Side-chain changes in a minibinder against a DUF6334 family protein

The starting design was an 87-residue minibinder that lay against a DUF6334 family protein from Alphaproteobacteria. No binding measurements entered this work; every structure and effect described was predicted.

Target sequence: MSGLQFDWEAVAHKAVLQVMGRNERRMSDGSLSWDALALTVGDNAVVLTVTADTDEIVVCHEPVPRCEDWLVVPALADAVGKRLGWCWVATNYLGYRDSFTLALGDVAPDALEPRLTFLAEGCSLSCFNLTPRNA

Starting design: MSELEKKIREALSKGDFGALIHIMPGPRESELRVLVLIPKSVEDPEKIVERIIEEIKKVVPNAKVLSVELANTRGGNREVFSILFEV

Computed backbone of the complex, before any changes:
């Protein structure tokens, strides 16, 4: 079973309505981390979590989280309103499935261009914006 | 393609690049994408990328670099390069 626990077609081409996170922390180097993240799509969400034993990423399709410990993530607001394109559950060079990468586009080529990578590290998630620097 | 990815992973796992390296399929069947995540404290990250490309070409001699893109990683702790290969 891949880290992707559902058929991506259930959310492909749909707009991200909000990004929510659990237990956001600012690390000493200034970067942000979360215990879990959710990209809301309609009444459901793409929910990213980390397997504690292996630091591997798990991606589920669940109802939008309604617990008070899930808060909007302003640092990822640029994803709001964009449509989900292709996704990748990537294996690092040591064999761990520690990343989930997203395209944010409805049609090619944008639908095939990676734009966000979520990394599982230290039992938490970080996110990297992959938009080319000089774009 | 999965056998090729395994071969590349094995070759790279023996190196010390100071980077996290993710291997994934590219947009086309004949393509492979490699993401290289390098701590922002590294002075010359392009040299690490060049070394990774060299190591990949050693095990996939016909690999052809189609593009190397530096990602905009504001607020993150790593520089991210996206390398697209024709394999």
């Amino acid at each position: 079973m891949s880290g992707l626990q559902f058929d991506w077609e259930a959310v492909a081409h749909k707009a991200v309505l909000q990004v929510m996170g659990r237990n956001e922390r600012r690390m000493s180097d200034g970067s942000l981390s979360w215990d879990a993240l959710a990209l809301t799509v309609g009444d459901n969400a793409v929910v990213l979590t980390v397997t504690a034993d292996t630091d591997e990423i798990v991606v589920c399709h669940e109802p939008v989280p309604r617990c008070e410990d899930w808060l909007v993530v302003p640092a990822l607001a640029d994803a709001v309103g964009k449509r989900l394109g292709w996704c990748w559950v990537a294996t690092n060079y040591l064999g761990y499935r520690d990343s989930f990468t997203l395209a944010l586009g409805d049609v090619a080529p944008d639908a095939l261009e990676p734009r966000l990578t979520f990394l599982a590290e230290g039992c938490s998630l970080s996110c990297f914006n992959l938009t080319p620097r000089n774009a | 393609m999965s056998e090729l990815e395994k071969k590349i992973r094995e070759a790279l796992s023996k190196g010390d690049f100071g980077a996290l390296i993710h291997i994934m399929p590219g947009p086309r069947e004949s393509e492979l994408r490699v993401l290289v995540l390098i701590p922002k404290s590294v002075e010359d990250p392009e040299k690490i990328v060049e070394r990774i490309i060299e190591e990949i070409k050693k095990v996939v001699p016909n690999a052809k670099v189609l593009s190397v893109e530096l990602a905009n990683t504001r607020g993150g702790n790593r520089e991210v390069f996206s390398i697209l290969f024709e394999v």

The binder's first strand ran past target Trp88, Ala90 and Tyr93, with binder His22 hydrogen-bonded to target Asp98. Binder Leu37, Arg78 and Val80 gathered around target Phe128, while Arg78 and Glu79 formed salt bridges with target Glu121 and Arg133, respectively. Binder Leu70 and Asn72 paired with the backbone near the target's C-terminus.

All changes were made in the binder. Each mutant was compared with the template, the best design up to that point, and replaced it only if it ranked better.

1. Isoleucine in place of Met24 ranked better and was carried forward. Both side chains lay against target Trp88 from the first strand, and neighbouring binder Pro25 now touched that ring too. A stiffer, branched residue may have steadied the strand, although the contacts at position 24 did not explain the gain.

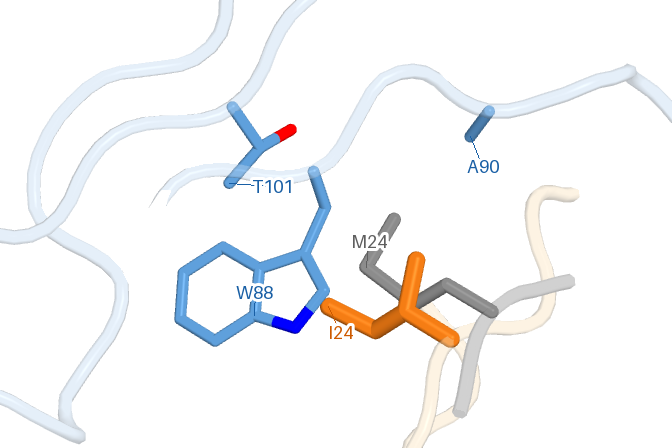
Isoleucine in place of Met24 near target Trp88, Ala90 and Thr101, with the old side chain gray, the new one orange and target residues blue. Only one of the repeated predictions is pictured each time, with dashes for its possible hydrogen bonds; only those that persist from model to model count as bonds in the text.

2. Glutamine in place of Gly76 was strongly favored by the calculation, and this mutant became the template. The loop glycine had only grazed target Ser31 and Phe128. Glutamine rested against Phe128 and hydrogen-bonded to the backbone of target Cys127, suggesting that it occupied unused space while satisfying its polar tip.

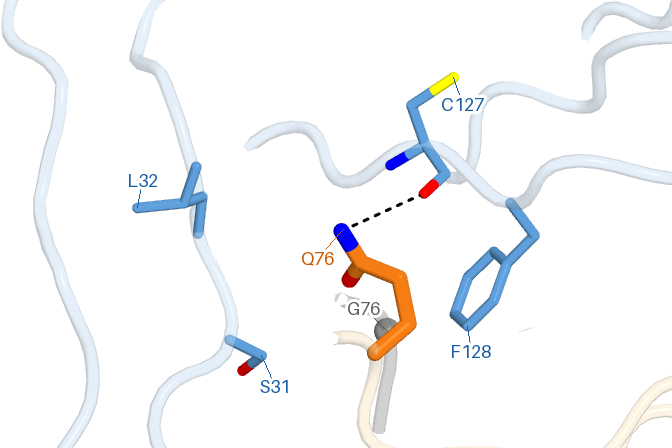
Glutamine in place of Gly76, with target Ser31, Cys127 and Phe128.

3. With histidine in place of Arg78, predicted affinity was far lower. This fourth-strand position kept its contact with target Phe128 but lost the salt bridge to target Glu121. Histidine, shorter and mostly uncharged, probably could not serve both the ring and the carboxylate.

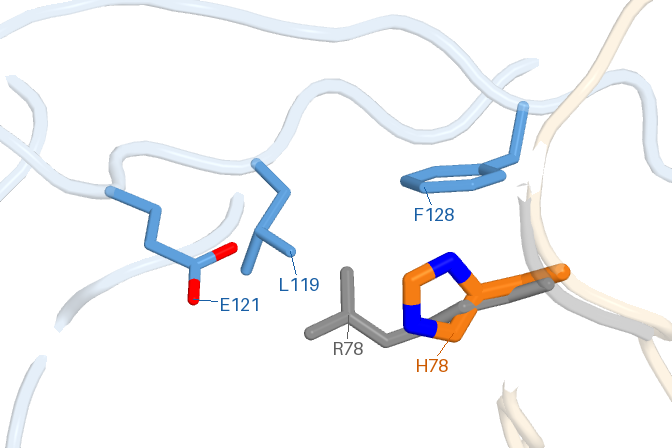
Histidine in place of Arg78, with target Leu119, Glu121 and Phe128.

4. Lysine in place of His22, proline in place of Leu70 and aspartate in place of Asn72 were together expected to help, and all three entered the template. Lys22 turned a hydrogen bond with target Asp98 into a salt bridge. Pro70 preserved the backbone pairing with target Arg133, and Asp72 added a backbone hydrogen bond to target Asn129. The gain came despite lost contacts between the binder's first helix and target Tyr93, and could not be assigned to any one change.

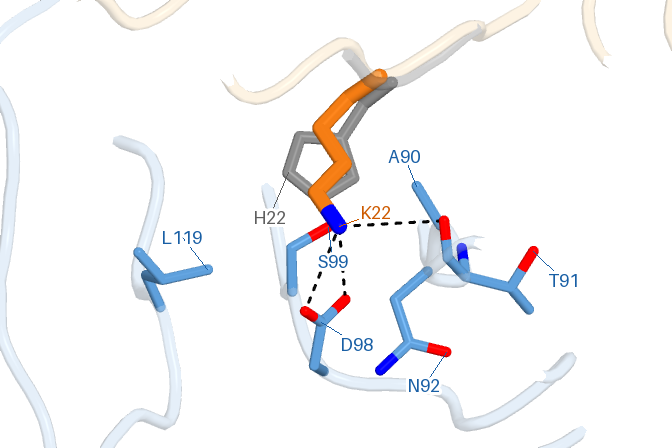
Lysine in place of His22, with target Ala90, Asp98 and Ser99.

5. Serine in place of Ala71 left the ranking essentially unchanged and was not retained. Like alanine, this loop residue touched target Leu130, and its hydroxyl added a hydrogen bond to that residue's backbone. The cost of removing water from the hydroxyl, or the loss of binder Val80's contact with Leu130, may have offset the new bond.

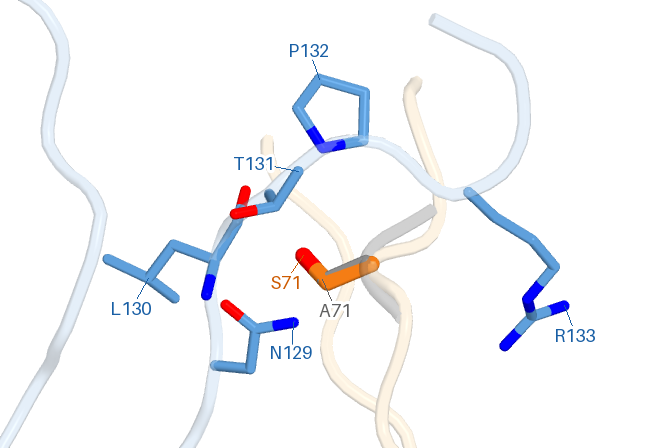
Serine in place of Ala71, with target Leu130, Thr131 and Arg133.

6. Restoring methionine in place of Ile24 was expected to hurt. Methionine still met target Trp88 and also reached target Thr101, so the extent of contact did not account for the result. The preference for isoleucine nevertheless agreed with the first mutant.

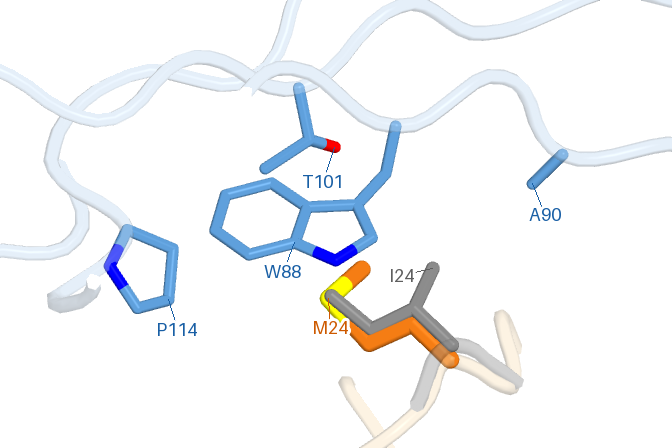
Methionine in place of Ile24, with target Trp88 and Thr101.

7. Asparagine in place of Lys22 ranked worse. It stayed against target Ala90 and hydrogen-bonded to target Ser99, but the salt bridge with target Asp98 disappeared. A short, neutral amide was apparently a poor substitute for a positive charge beside this acid.

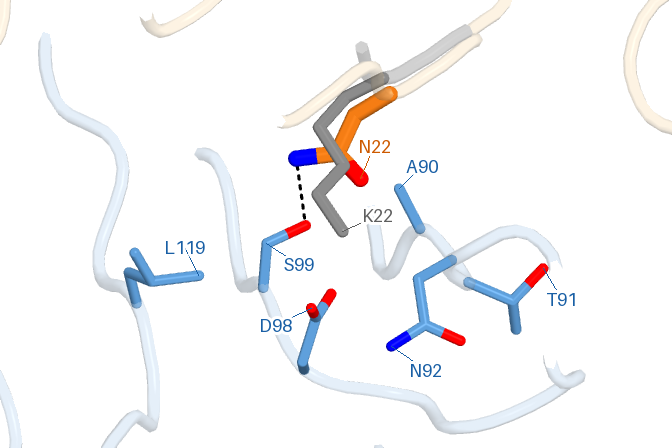
Asparagine in place of Lys22, with target Ala90, Asp98 and Ser99.

8. A mutant with phenylalanine in place of Lys22, threonine in place of Ile23 and glutamine in place of Ala71 was strongly disfavored. Phe22 lay against target Asp98 without pairing with its charge, while position 23 remained peripheral. Gln71 hydrogen-bonded to the backbone of target Thr131, but binder Asp72 lost its bond to target Asn129. Covering an acid with a nonpolar ring was a plausible cause, though the changes were not separated.

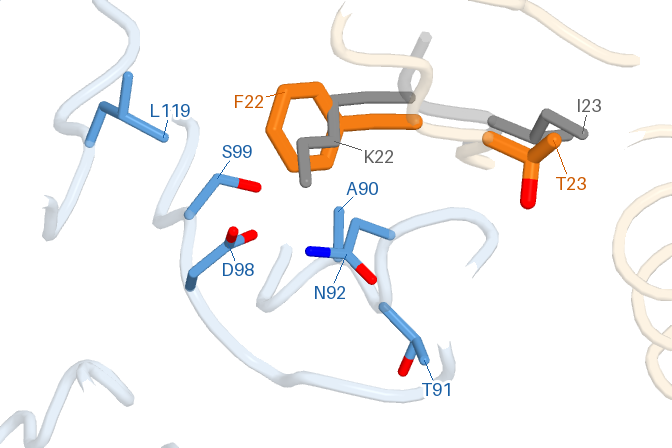
Phenylalanine in place of Lys22 and threonine in place of Ile23, with target Ala90, Asn92, Asp98 and Ser99.

9. Tyrosine in place of Leu20 lowered predicted affinity. It kept leucine's contact with target Leu119 and added hydrogen bonds to target Asp98 and Ser99. Binder Lys22, on the same strand, gave up its salt bridge with Asp98 and bonded to target Ser99 and Thr101 instead. The tyrosine seemed to have displaced a more valuable interaction than those it made.

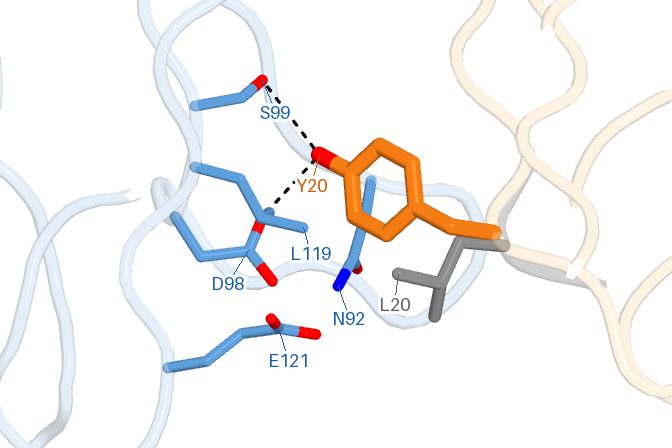
Tyrosine in place of Leu20, with target Asp98, Ser99 and Leu119.

10. Tyrosine in place of Arg78 ranked far worse. Its ring met target Phe128, but the salt bridge to target Glu121 was gone, and binder Val80 lost touch with target Phe128 and Leu130. As with histidine, aromatic contact did not appear to make up for the missing charge.

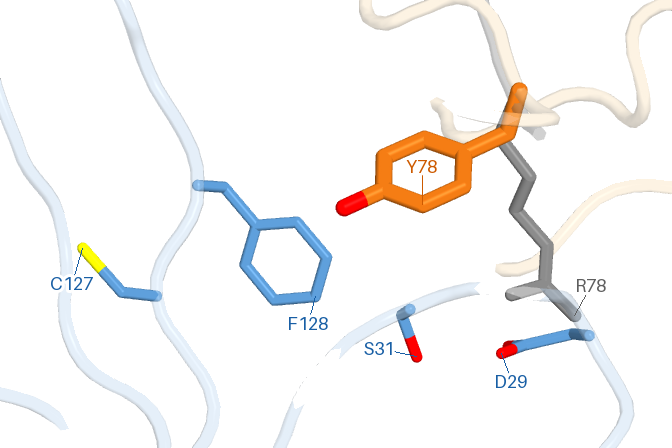
Tyrosine in place of Arg78, with target Asp29, Ser31 and Phe128, the old binder being laid onto the new pose.

11. Phenylalanine in place of Leu37 raised predicted affinity, and the change was kept in the template. From the second strand, leucine had reached only target Phe128, whereas the ring also met target Thr117 and Leu119. Although binder Leu20 lost contact with Leu119, the larger side chain probably filled this mostly nonpolar patch more completely.

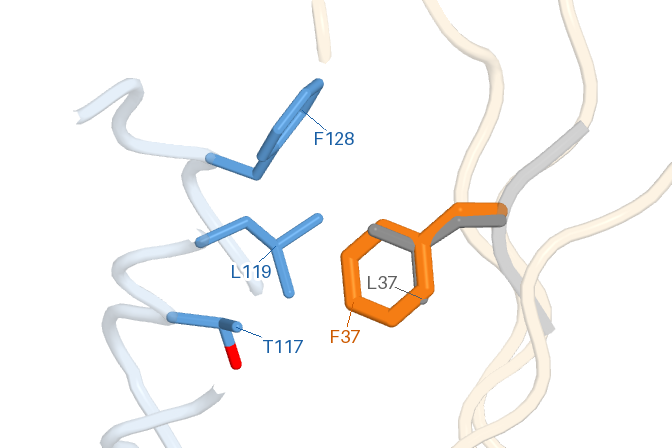
Phenylalanine in place of Leu37, with target Thr117, Leu119 and Phe128.

12. The calculation strongly disfavored isoleucine in place of Phe37 combined with valine in place of both Gln76 and Arg78. All three still touched target Phe128, but position 37 no longer reached target Thr117 or Leu119. Also lost were the salt bridge from Arg78 to target Glu121 and the hydrogen bond from Gln76, which in this template went to the backbone of target Asn129. Any of these losses could have contributed.

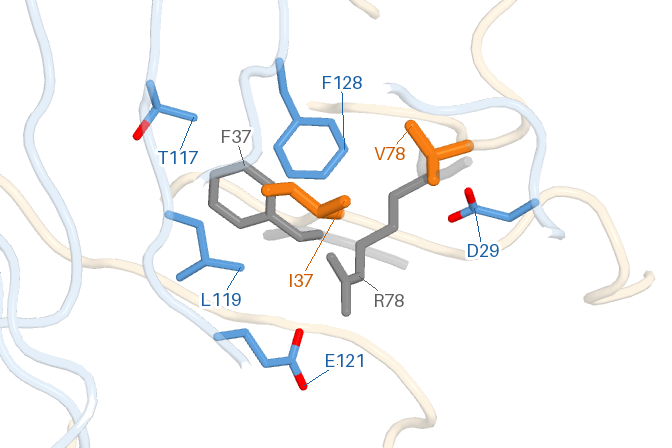
Isoleucine in place of Phe37 and valine in place of Arg78, with target Thr117, Leu119, Glu121 and Phe128.

13. Threonine in place of Ala71 made no appreciable difference to predicted affinity, so alanine stayed. Threonine kept the contact with target Leu130 and hydrogen-bonded to the backbone of target Asn129. As with serine, an added hydroxyl bond brought no evident advantage.

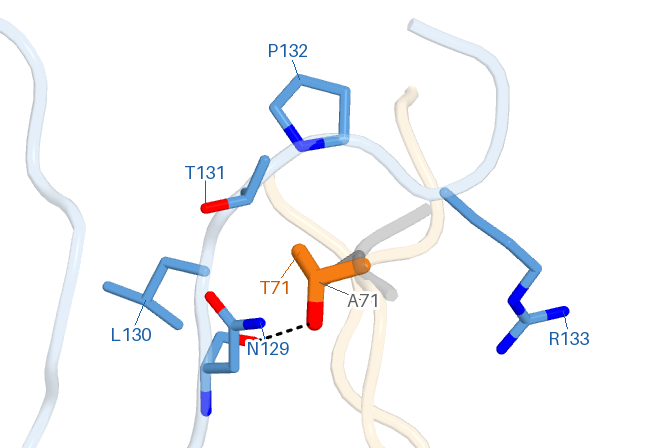
Threonine in place of Ala71, with target Asn129, Leu130 and Arg133.

14. Asparagine in place of Phe37 was expected to hurt greatly. The small amide left target Thr117 and only brushed target Leu119 and Phe128, and binder Arg78 lost its salt bridge with target Glu121. A polar group probably suited this surface poorly, and removing the ring may also have unsettled its neighbours.

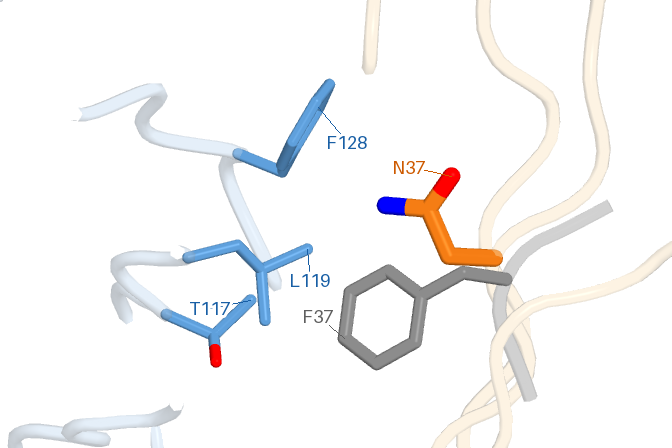
Asparagine in place of Phe37, with target Thr117, Leu119 and Phe128.

15. Predicted affinity was much lower with valine in place of Phe37. Valine touched target Phe128 but fell short of target Thr117 and Leu119. Read alongside leucine and asparagine, this suggested that the position needed size as well as nonpolar character.

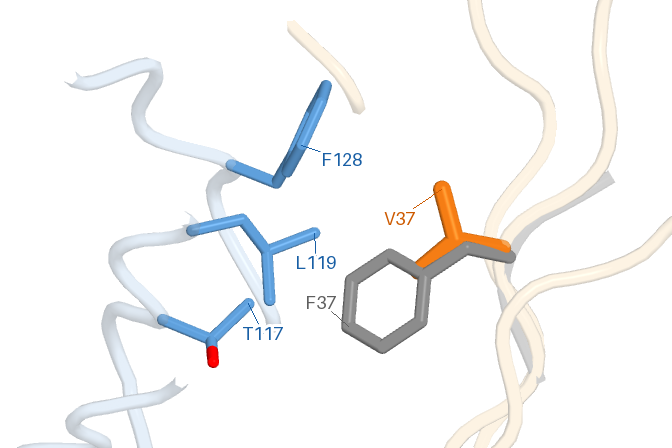
Valine in place of Phe37, with target Thr117, Leu119 and Phe128.

16. Glutamine in place of Glu69 was neither favored nor disfavored, and glutamate was retained. The third-strand residue's contact with target Pro132 became marginal. Glutamate had formed no salt bridge with the target, which may explain why its charge was dispensable.

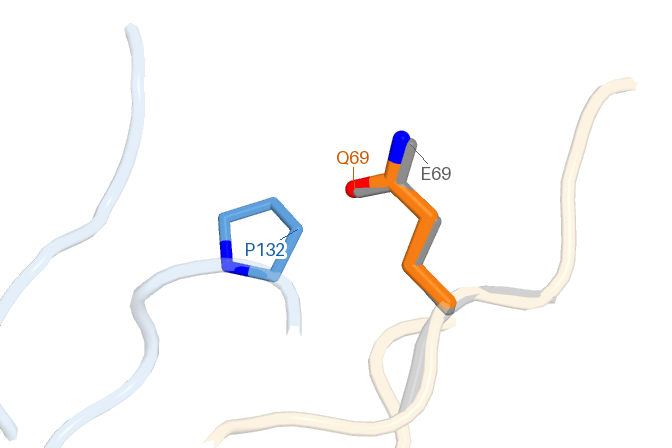
Glutamine in place of Glu69, with target Pro132.

17. Histidine in place of Lys22, methionine in place of Ile24 and serine in place of Gln76 together ranked worse. His22 offered hydrogen bonds to target Asp98 and Ser99 but no salt bridge. Met24 remained against target Trp88, while Ser76 touched target Phe128 without bonding to the backbone of Asn129. Methionine had been disfavored on its own earlier, so the shares of the other two changes were uncertain.

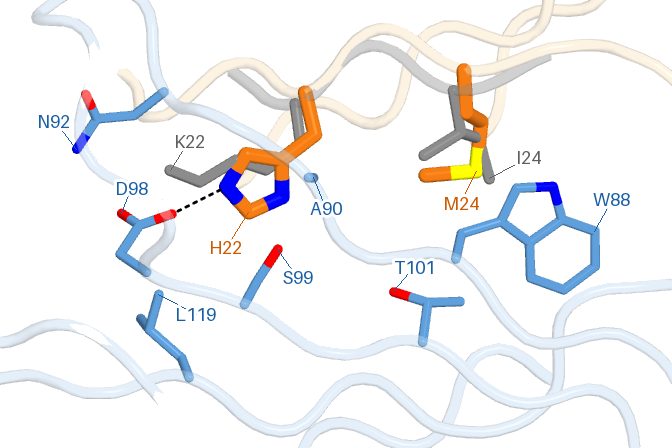
Histidine in place of Lys22 and methionine in place of Ile24, with target Trp88, Ala90, Asp98 and Ser99.

18. Glutamine in place of Arg33 was disfavored by the calculation. Both residues lay against target Pro114 from the second strand, so the contacts left the decline unexplained. Arginine may have benefited from longer-range attraction to nearby target Glu113, although no salt bridge was seen.

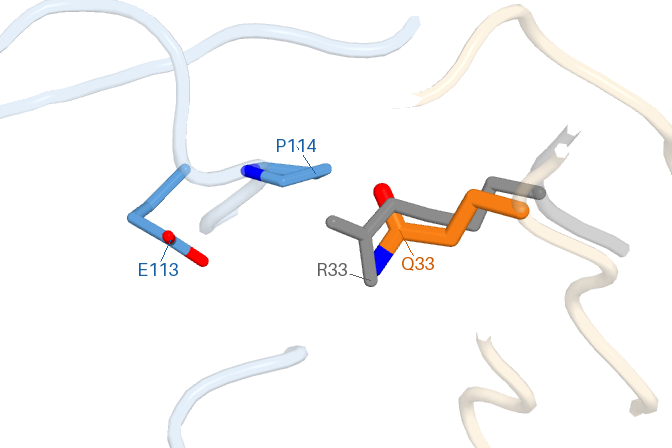
Glutamine in place of Arg33, with target Glu113 and Pro114.

19. With histidine in place of Arg33, the mutant ranked worse. Contact with target Pro114 persisted, while binder Phe37 lost touch with target Leu119 and binder Val80 with target Leu130. Like glutamine, histidine lacked arginine's length and dependable charge, a possible common cause.

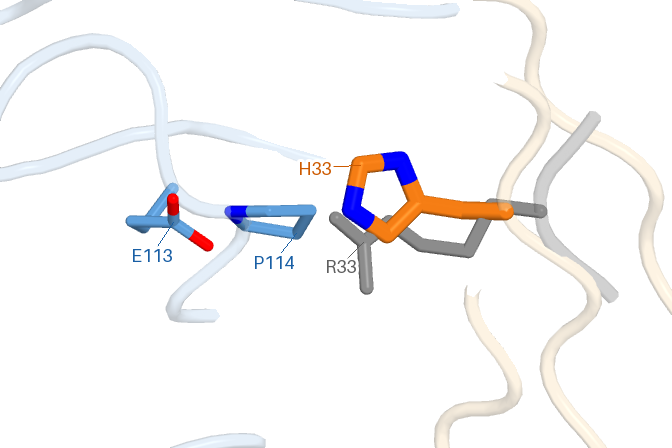
Histidine in place of Arg33, with target Glu113 and Pro114.

The best design overall was mutant 11, which carried Lys22, Ile24, Phe37, Pro70, Asp72 and Gln76. It ranked far better than the starting design, and its interface was predicted with confidence.

Final design: MSELEKKIREALSKGDFGALIKIIPGPRESELRVLVFIPKSVEDPEKIVERIIEEIKKVVPNAKVLSVEPADTRGQNREVFSILFEV

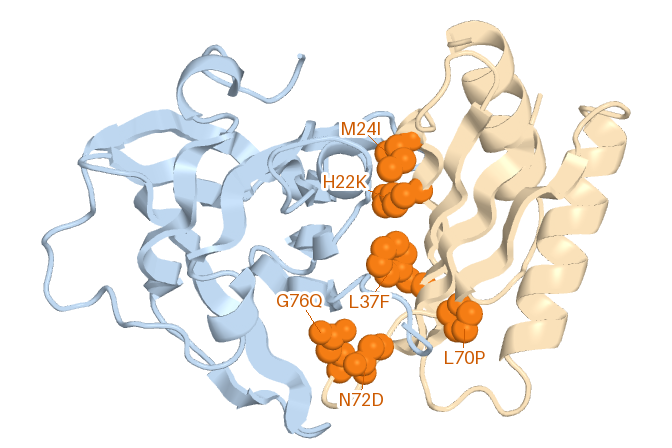
The whole final complex, with the target pale blue, the binder pale orange and the side chains that differ from the start shown as orange spheres.

The predictions favored a binder that surrounded target Phe128 with side chains that each served a further purpose. These were a large aromatic ring at position 37 extending to target Thr117 and Leu119, glutamine at 76 reaching the target backbone, and arginine at 78 pairing with target Glu121. Elsewhere they favored lysine at 22 beside target Asp98, isoleucine at 24 against target Trp88, and arginine at 33 near target Pro114. Binder positions 70 to 72 held the target's C-terminal backbone, with alanine, serine and threonine about equally acceptable at 71, and the charge at 69 mattered little.

The calculations argued against small or polar residues at 37, against giving up the positive charge at 22, 33 or 78, and against a tyrosine at 20 that competed for target Asp98. Extra contacts were not expected to help when they came at the cost of the salt bridge to target Asp98 or Glu121.